# Nanobody mutations against a MerR family regulator

The surface this nanobody covers is mostly helical, with a leucine-rich patch bordered by polar and charged side chains. It belongs to a MerR family transcriptional regulator from Actinomycetes, possibly a single domain of it.

Target: MLSIGEFARLAGVSVRMLRHYDRLGLLRPERVDLHSGYRRYAAAQLERANQLVALKDLGFTLEQVGVLLDDGVDAAARD

Starting nanobody: QVQLVESGGGSVQAGGSLRLSCAASGSTSSAVVFGWFRQAPGKEREGVAALLPETGLKYYADSVKGRFTVSLDNAKNTVYLQMNSLKPEDTALYYCAAVARSPSGNYPGSTKSYWGQGTQVTVSA

The two are predicted to dock like this:
Amino acid sequence: MLSIGEFARLAGVSVRMLRHYDRLGLLRPERVDLHSGYRRYAAAQLERANQLVALKDLGFTLEQVGVLLDDGVDAAARD
Amino acid sequence: QVQLVESGGGSVQAGGSLRLSCAASGSTSSAVVFGWFRQAPGKEREGVAALLPETGLKYYADSVKGRFTVSLDNAKNTVYLQMNSLKPEDTALYYCAAVARSPSGNYPGSTKSYWGQGTQVTVSA
Repeated sequence: MLSIGEFARLAGVSVRMLRHYDRLGLLRPERVDLHSGYRRYAAAQLERANQLVALKDLGFTLEQVGVLLDDGVDAAARD
Repeated sequence: QVQLVESGGGSVQAGGSLRLSCAASGSTSSAVVFGWFRQAPGKEREGVAALLPETGLKYYADSVKGRFTVSLDNAKNTVYLQMNSLKPEDTALYYCAAVARSPSGNYPGSTKSYWGQGTQVTVSA
């Protein structure tokens, strides 16, 4: 399990962007500690992060990325 | 290193069909995303369709949903865009694009974008 900082470094995105993806339901941590709120990511999630980054880098909007990946997107959270 | 070459563009009357091809050469087995984009004169480039090879998931812009189909032939390393029920507003230069893992990269963040030169599609009223 990776911390949000470790995952951000490996995925090539900022911690702020990872929190944004979590809020939008595009990429949620594998586990969140109930007491501390500490986010933990699995190494397997790096593939989804790579897909998110790749789609965004080509010029798709995060809304379009959410439609494509379709799971866990919360329209209210993206605002 | 990946090279992308589009073909299949041309002129067609409204209601017609065209099939675009994007031949990929080089190390395409590491592709994360294939995409089709288009740009009409005086407008910004827009994403039309995308395909994720690993999952098979596909995306279409609302303006083309139900009319266009993206597909991948792994044996030929070729991405297709089947365009049916074409409208004059589909007139644009169409680009194939890909994001692939860098040969030297050990992490998902080590990717590179590749773009074709484009193929013109013109739809007459």

All structures and outcomes here are unverified predictions from a structural model. Numbering is sequential along each chain, without an antibody scheme.

Initially, the binder's CDR1 lies across target N50, Q51, A54, L55 and L58. CDR2 reaches target F60, Q64, V67 and L68, while framework F37 and W115 rest on target L58. Mutated residues are always the binder's, and each candidate is compared with the baseline, the best design so far.

## 1. E54→S/V99→G/N106→S/T111→S

CDR2's E54 sits near the like charge of target E47. In CDR3, V99 contacts target A54 and L58, T111 grazes target N50, and N106 has no lasting partner.

The mutations render the binder far more potent in prediction, and this becomes the baseline. S54 hydrogen-bonds to target E47 and Q51, S111 to target D57, and binder R101 now reaches target A11, N50 and V53. Relief of charge repulsion probably helps, and glycine may let CDR3 settle closer, though no mutation is isolated.

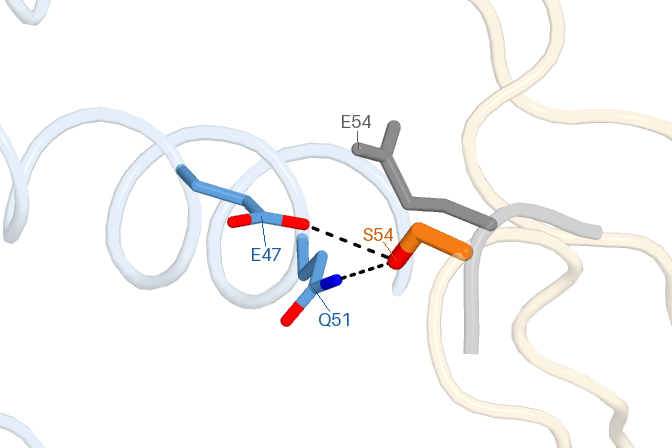
E54→S beside target E47 and Q51, with the old side chain gray, the new one orange and target residues blue. Dashes in these pictures mark polar contacts in a single prediction; the text goes by what most predictions agree on, which may be fewer bonds.

## 2. L57→F/Y59→S/R101→L/S104→I

In CDR2, L57 touches target G72, while Y59 covers target F60, Q64, V67 and L68 and hydrogen-bonds to Q64. R101 bonds to target N50 and the A11 backbone; S104 skims target L10.

This variant is a drop, predicted to bind worse. The pose shifts, S59 gives up target F60 and V67, and L101 cannot make arginine's hydrogen bonds. Either loss could be responsible.

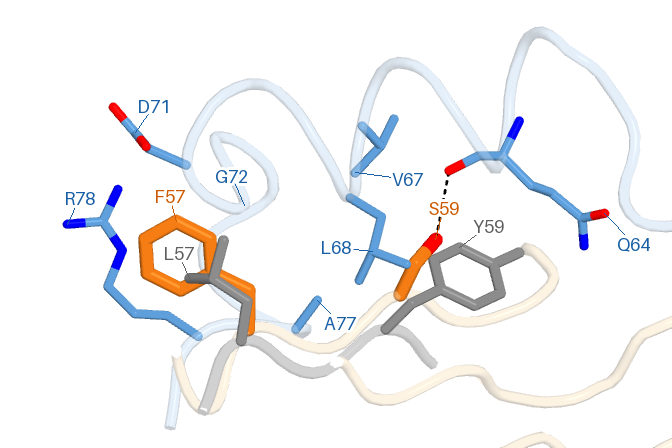
Y59→S and L57→F near target Q64, V67, L68, D71 and G72.

## 3. V33→A/S102→T/G109→Y

CDR1's V33 contacts target A54, L55 and L58. In CDR3, S102 has no steady partner and G109 brushes target G12.

In summary, predicted binding moves upward, making this the baseline. A33 keeps only target L55. Y109 lies against target A11 and N50 and forms a backbone-to-backbone hydrogen bond with target L10, plausibly anchoring CDR3.

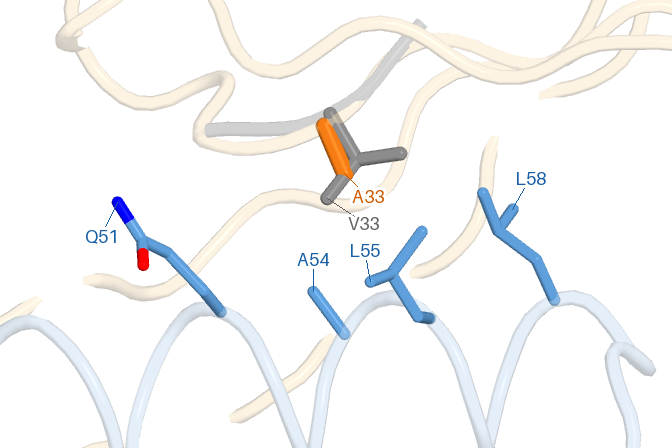
V33→A with target Q51, A54, L55 and L58.

## 4. L52→H/S54→N/A97→V/S111→N

CDR2's L52 nestles against target Q51, L55 and L68, and CDR3's A97 grazes target L58. S54 bonds to target E47 and Q51, S111 to target D57.

Against the baseline, the computed outcome is strongly negative. The model finds no reliable placement, so contacts cannot explain it. Polar histidine may suit the target's leucines poorly.

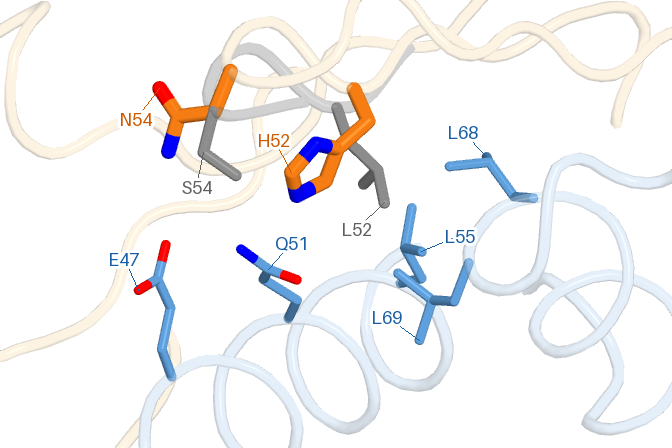
L52→H and S54→N with target E47, Q51, L55 and L68.

## 5. S54→E/G99→V/P108→G/Y109→L

S54 bonds to target E47 and Q51, and G99 skims target A54 and L58. P108 touches target G12, and Y109 meets target L10, A11 and N50.

These mutations render the binder much less potent in the model. E54 again faces target E47, and L109 keeps only the backbone bond. V99 adds contacts with target A54, D57 and L58, but extra contact need not mean better fit.

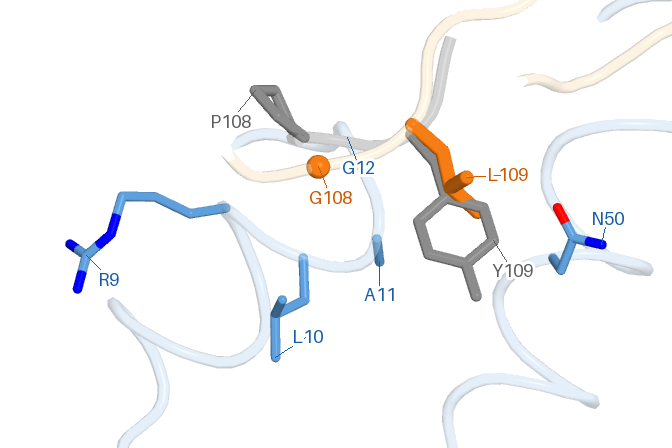
Y109→L and P108→G along target R9 to G12 and N50.

## 6. V32→I/A97→I/G99→R

All three positions touch lightly: CDR1's V32 at target N50, Q51 and A54, A97 at target L58, and G99 at target A54 and L58.

The variant is dropped, with far worse predicted binding. No dependable pose emerges. Every side chain grows, so crowding against the target helix is a reasonable guess.

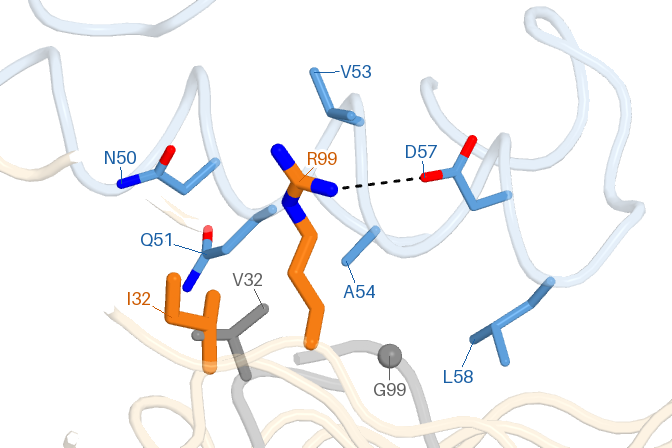
G99→R and V32→I with target N50, Q51, A54, D57 and L58.

## 7. G35→Y/L57→I/G99→H/S113→F

CDR1's G35 grazes target L58 and F60, G99 target A54 and L58, and CDR3's S113 target D57 and L58. L57 contacts target L68 and G72.

The direction of predicted binding is steeply downward. The complex is too uncertain to read, but three new rings around target L58 may exceed the available room.

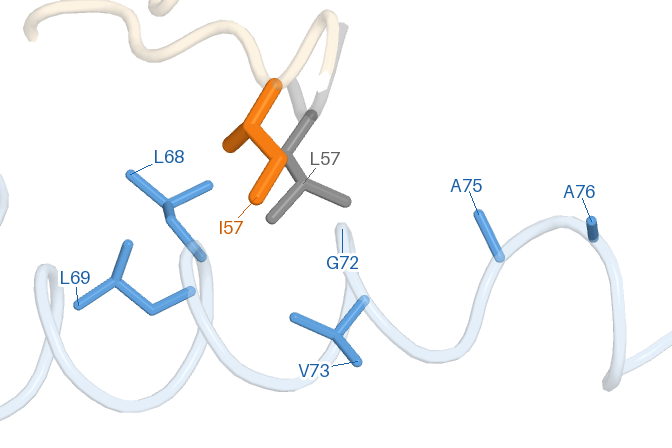
L57→I near target L68, L69 and G72.

## 8. L52→W/L57→V/Y59→F/Y107→R

L52, L57 and Y59 all meet target L68, and Y59 also hydrogen-bonds to target Q64. CDR3's Y107 leans on target L10.

The computed comparison is strongly negative for binding. With no trustworthy pose, the cause stays open. Tryptophan may overfill leucine's space, and phenylalanine lacks tyrosine's hydroxyl.

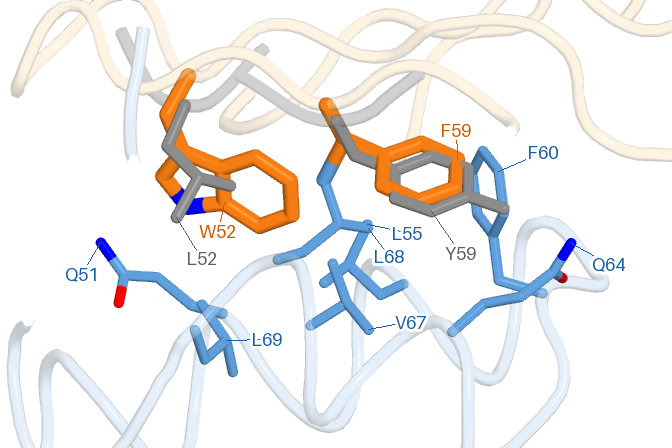
Y59→F and L52→W with target Q51, L55, F60, Q64 and L68.

## 9. A33→M/L57→V/R101→W

A33 touches target L55, and L57 target L68 and G72. R101 bonds to target A11 and N50 and lies along V53.

The changes leave the binder far less potent in prediction. Its placement is unresolved, though tryptophan is unlikely to reproduce arginine's long, flexible polar reach.

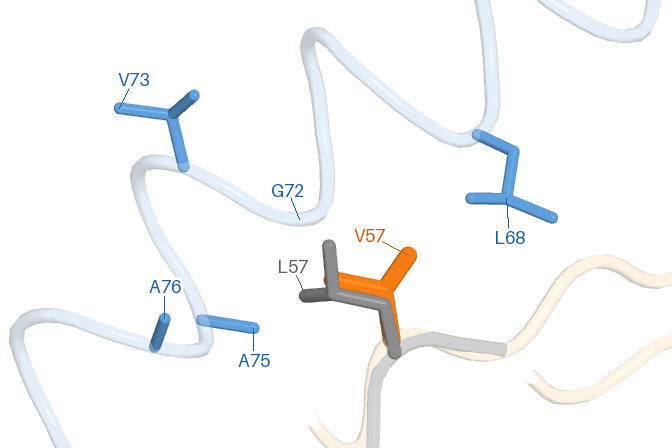
L57→V, laid onto the earlier design's pose, near target L68 and G72.

## 10. L52→N/S54→D/Y59→F/Y109→P

L52 contacts target Q51, L55 and L68, while S54 bonds to target E47 and Q51. Y59 bonds to target Q64, and Y109 to the target L10 backbone.

This variant is another drop, modelled to bind far worse. N52 trades hydrophobic contact for a bond to the target L68 backbone, D54 has no steady partner, and F59 retains only target Q64 and L68. P109 loses the backbone bond, probably because proline has no amide hydrogen.

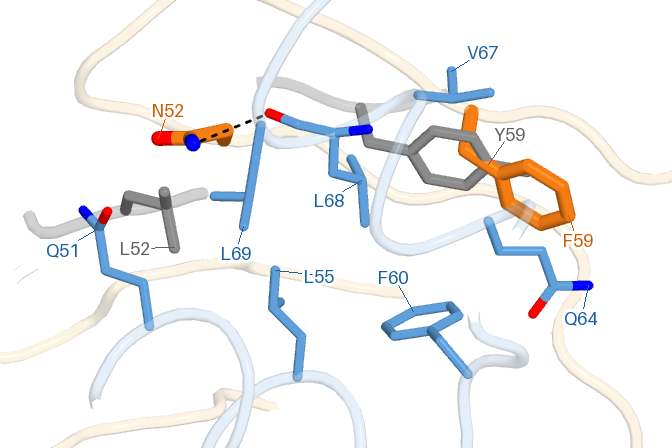
Y59→F and L52→N with target Q51, L55, F60, Q64 and L68.

## 11. A33→V/F34→Y/T55→N/Y107→G

A33 touches target L55 and Y107 target L10. CDR2's T55 brushes target Q51, and CDR1's F34 has no lasting contact.

Predicted binding moves neither up nor down appreciably, so the baseline stands. V33 regains target A54 and L58, while binder L52 loses target L55 and G107 only skims target L10. Position 33 apparently accepts valine, and Y107 seems dispensable.

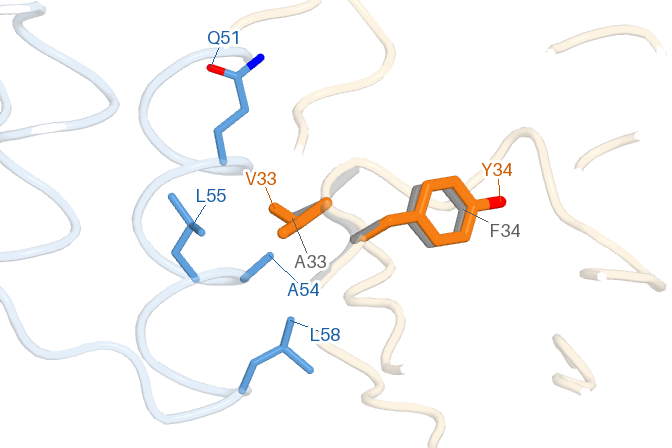
A33→V and F34→Y with target Q51, A54, L55 and L58.

## 12. Y59→L/Y109→F/S113→Y

Y59 spans target F60, Q64, V67 and L68, and Y109 meets target L10, A11 and N50. S113 grazes target D57 and L58.

Relative to the baseline, the computed result is heavily negative. L59 keeps only target Q64, and F109 shifts toward target L46, losing the backbone bond. Y113 bonds to target D57, but binder S111 stops doing so. The new bond seemingly cannot offset these losses.

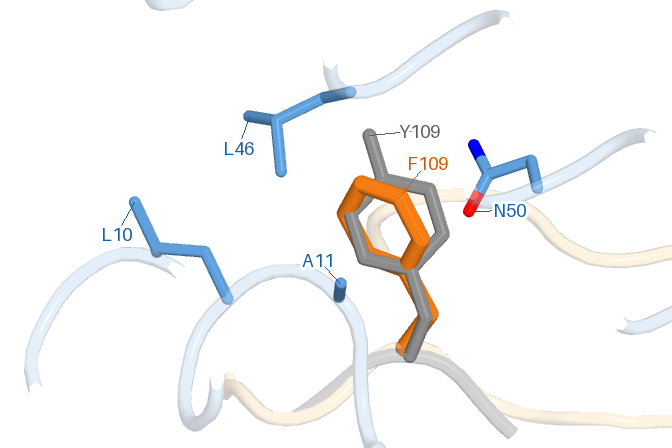
Y109→F with target L10, A11, L46 and N50.

## 13. L57→E/Y59→L/A98→W/P108→Y

L57 contacts target L68 and G72, with Y59 alongside bonding to target Q64. In CDR3, A98 skims target L58 and P108 touches target G12.

The mutations make the binder less potent in prediction, despite a salt bridge from E57 to target R48. L59 keeps hydrophobic contacts but loses the hydrogen bond, a possible cause. W98 and Y108 hardly reach the target.

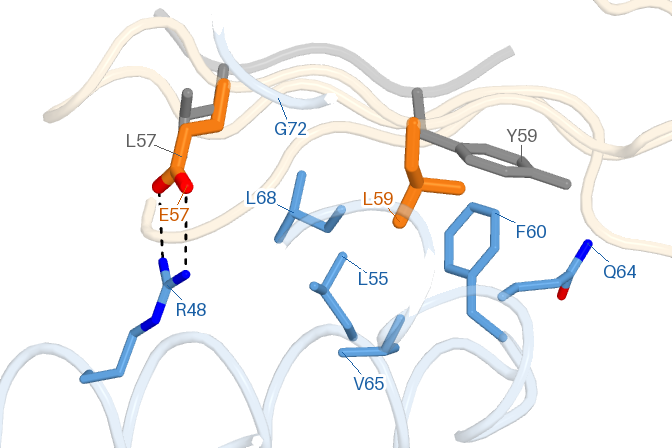
Y59→L and L57→E with target R48, F60, Q64, V65 and L68.

## 14. P53→T/G99→A/Y107→G/S113→V

CDR2's P53 has no steady partner, and Y107 leans on target L10. G99 brushes target A54 and L58, S113 target D57 and L58.

The variant is set aside, predicted to bind worse. A99 now presses on target A54 and L58, and V113 on target D57. Even a methyl at 99 may hold CDR3 off the helix, although the contacts alone do not explain the loss.

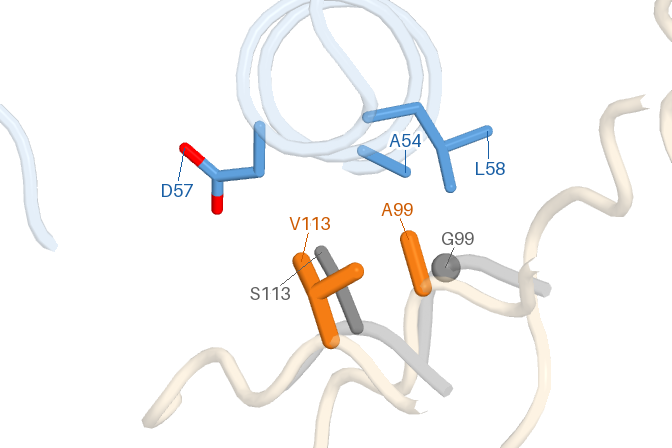
G99→A and S113→V with target A54, D57 and L58.

## 15. F34→Y/K58→T/Y107→G/P108→A

F34 has no lasting contact, and CDR2's K58 grazes target L68. Y107 touches target L10 and P108 target G12.

The direction of predicted binding is upward, and this becomes the baseline. The new residues touch little, but binder S106 gains a backbone hydrogen bond to target R9, and F37 reaches target G59. A more flexible CDR3 may allow the new bond. Candidate 11 shared F34→Y/Y107→G without gain, which tentatively points to K58→T or P108→A.

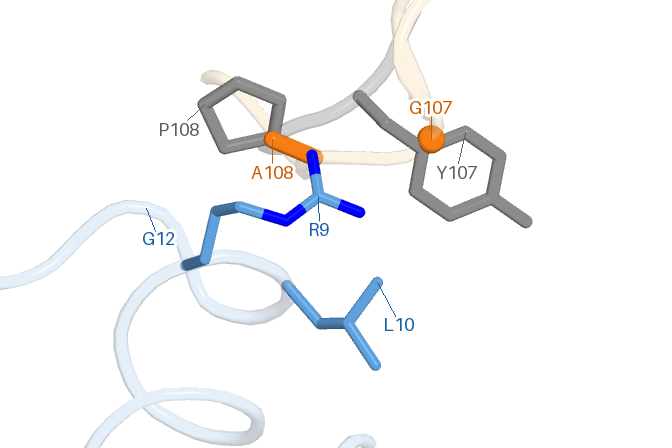
P108→A and Y107→G beside target R9, L10 and G12.

## 16. G99→A/A108→G/Y109→F/S110→T

G99 skims target A54 and L58, and A108 target R9 and L10. Y109 meets target L10 and N50, while S110 has no steady partner.

The computed outcome against the baseline is sharply negative. A99 again presses on the helix, and F109 keeps its backbone bond but leaves target N50. Framework W115 loses target L58 and F37 loses target G59, suggesting the binder sits less snugly.

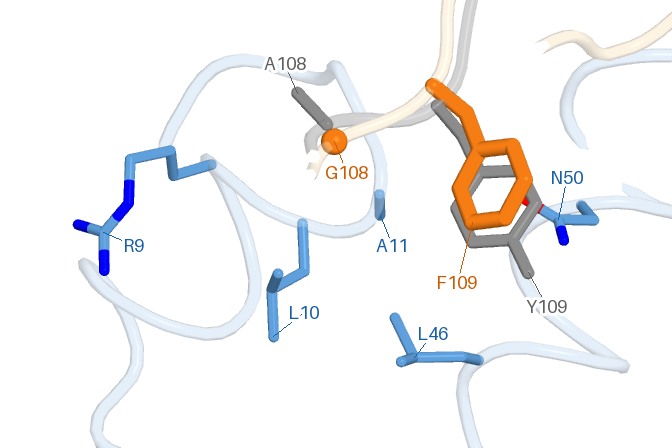
Y109→F and A108→G with target R9, L10, A11, L46 and N50.

## 17. V32→M/S106→E/S111→K

V32 brushes target N50, Q51 and A54. S106 bonds to target R9, and S111 to target D57.

These mutations render the binder far less potent in the model. K111 forms a salt bridge with target D57 and M32 contacts target N50, yet the backbone bonds to target R9 and L10 both vanish. Longer side chains may displace CDR3.

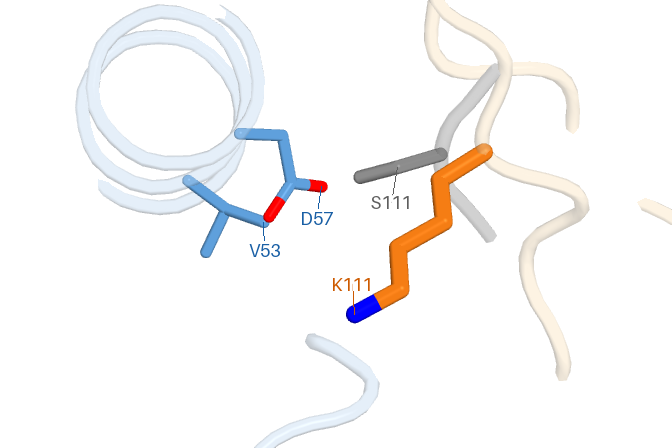
S111→K with target V53 and D57.

## 18. A33→S/S54→N/L57→F/S106→T

A33 touches target L55 and L57 target G72. S54 bonds to target E47 and Q51, and S106 to target R9.

The variant is a drop, with much worse predicted binding. S33 still meets target L55, but N54 keeps only target E47, F57 makes glancing contacts, and T106 loses target R9. Several small losses probably add up.

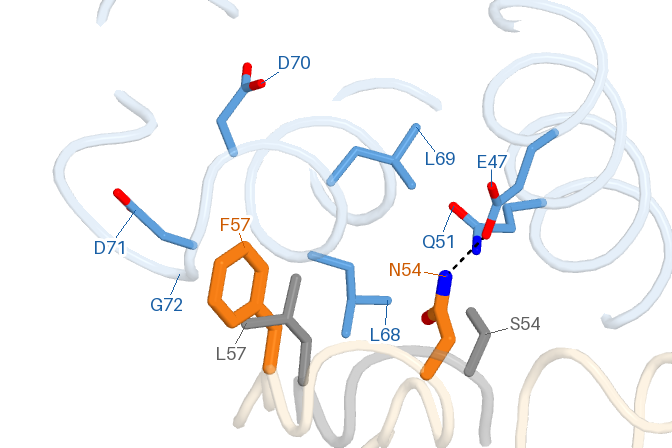
L57→F and S54→N with target E47, Q51, L68, D71 and G72.

## What this target wants

Candidate 15 is the best design, carrying the mutations of candidates 1 and 3 as well as its own. Its modelled interface is confident, and its predicted binding is far better than the start's.

Final nanobody: QVQLVESGGGSVQAGGSLRLSCAASGSTSSAVAYGWFRQAPGKEREGVAALLPSTGLTYYADSVKGRFTVSLDNAKNTVYLQMNSLKPEDTALYYCAAGARTPSGSGAYSSKSYWGQGTQVTVSA

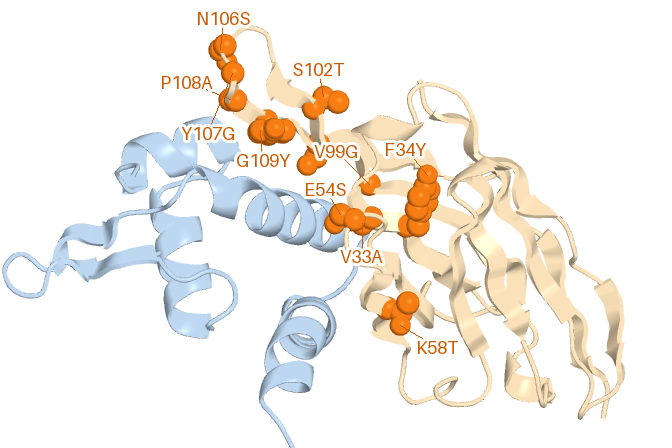
The final complex, with the target pale blue, the binder pale orange and side chains that differ from the start as orange spheres.

Since mutations always come in groups, single-position preferences are inferences. The predictions favor hydrophobic cover of target L55, L58, F60 and L68 by binder F37, A50, L52 and W115, with alanine or valine at 33 and leucine at 57. Tyrosine suits 59, combining a broad ring with a hydrogen bond to target Q64.

At the polar rim, they favor serines at 54, for target E47 and Q51, and at 111, for target D57. Binder R101 bridges target A11 and N50, while S106 and Y109 make backbone bonds to target R9 and L10. Glycine is preferred at 99, facing target A54 and L58.

They disfavor acids near target E47, added bulk in CDR3 around target L58, and replacement of either interface tyrosine. Neither new salt bridges nor extra contacts rescue a design that gives up these hydrogen bonds and this close fit.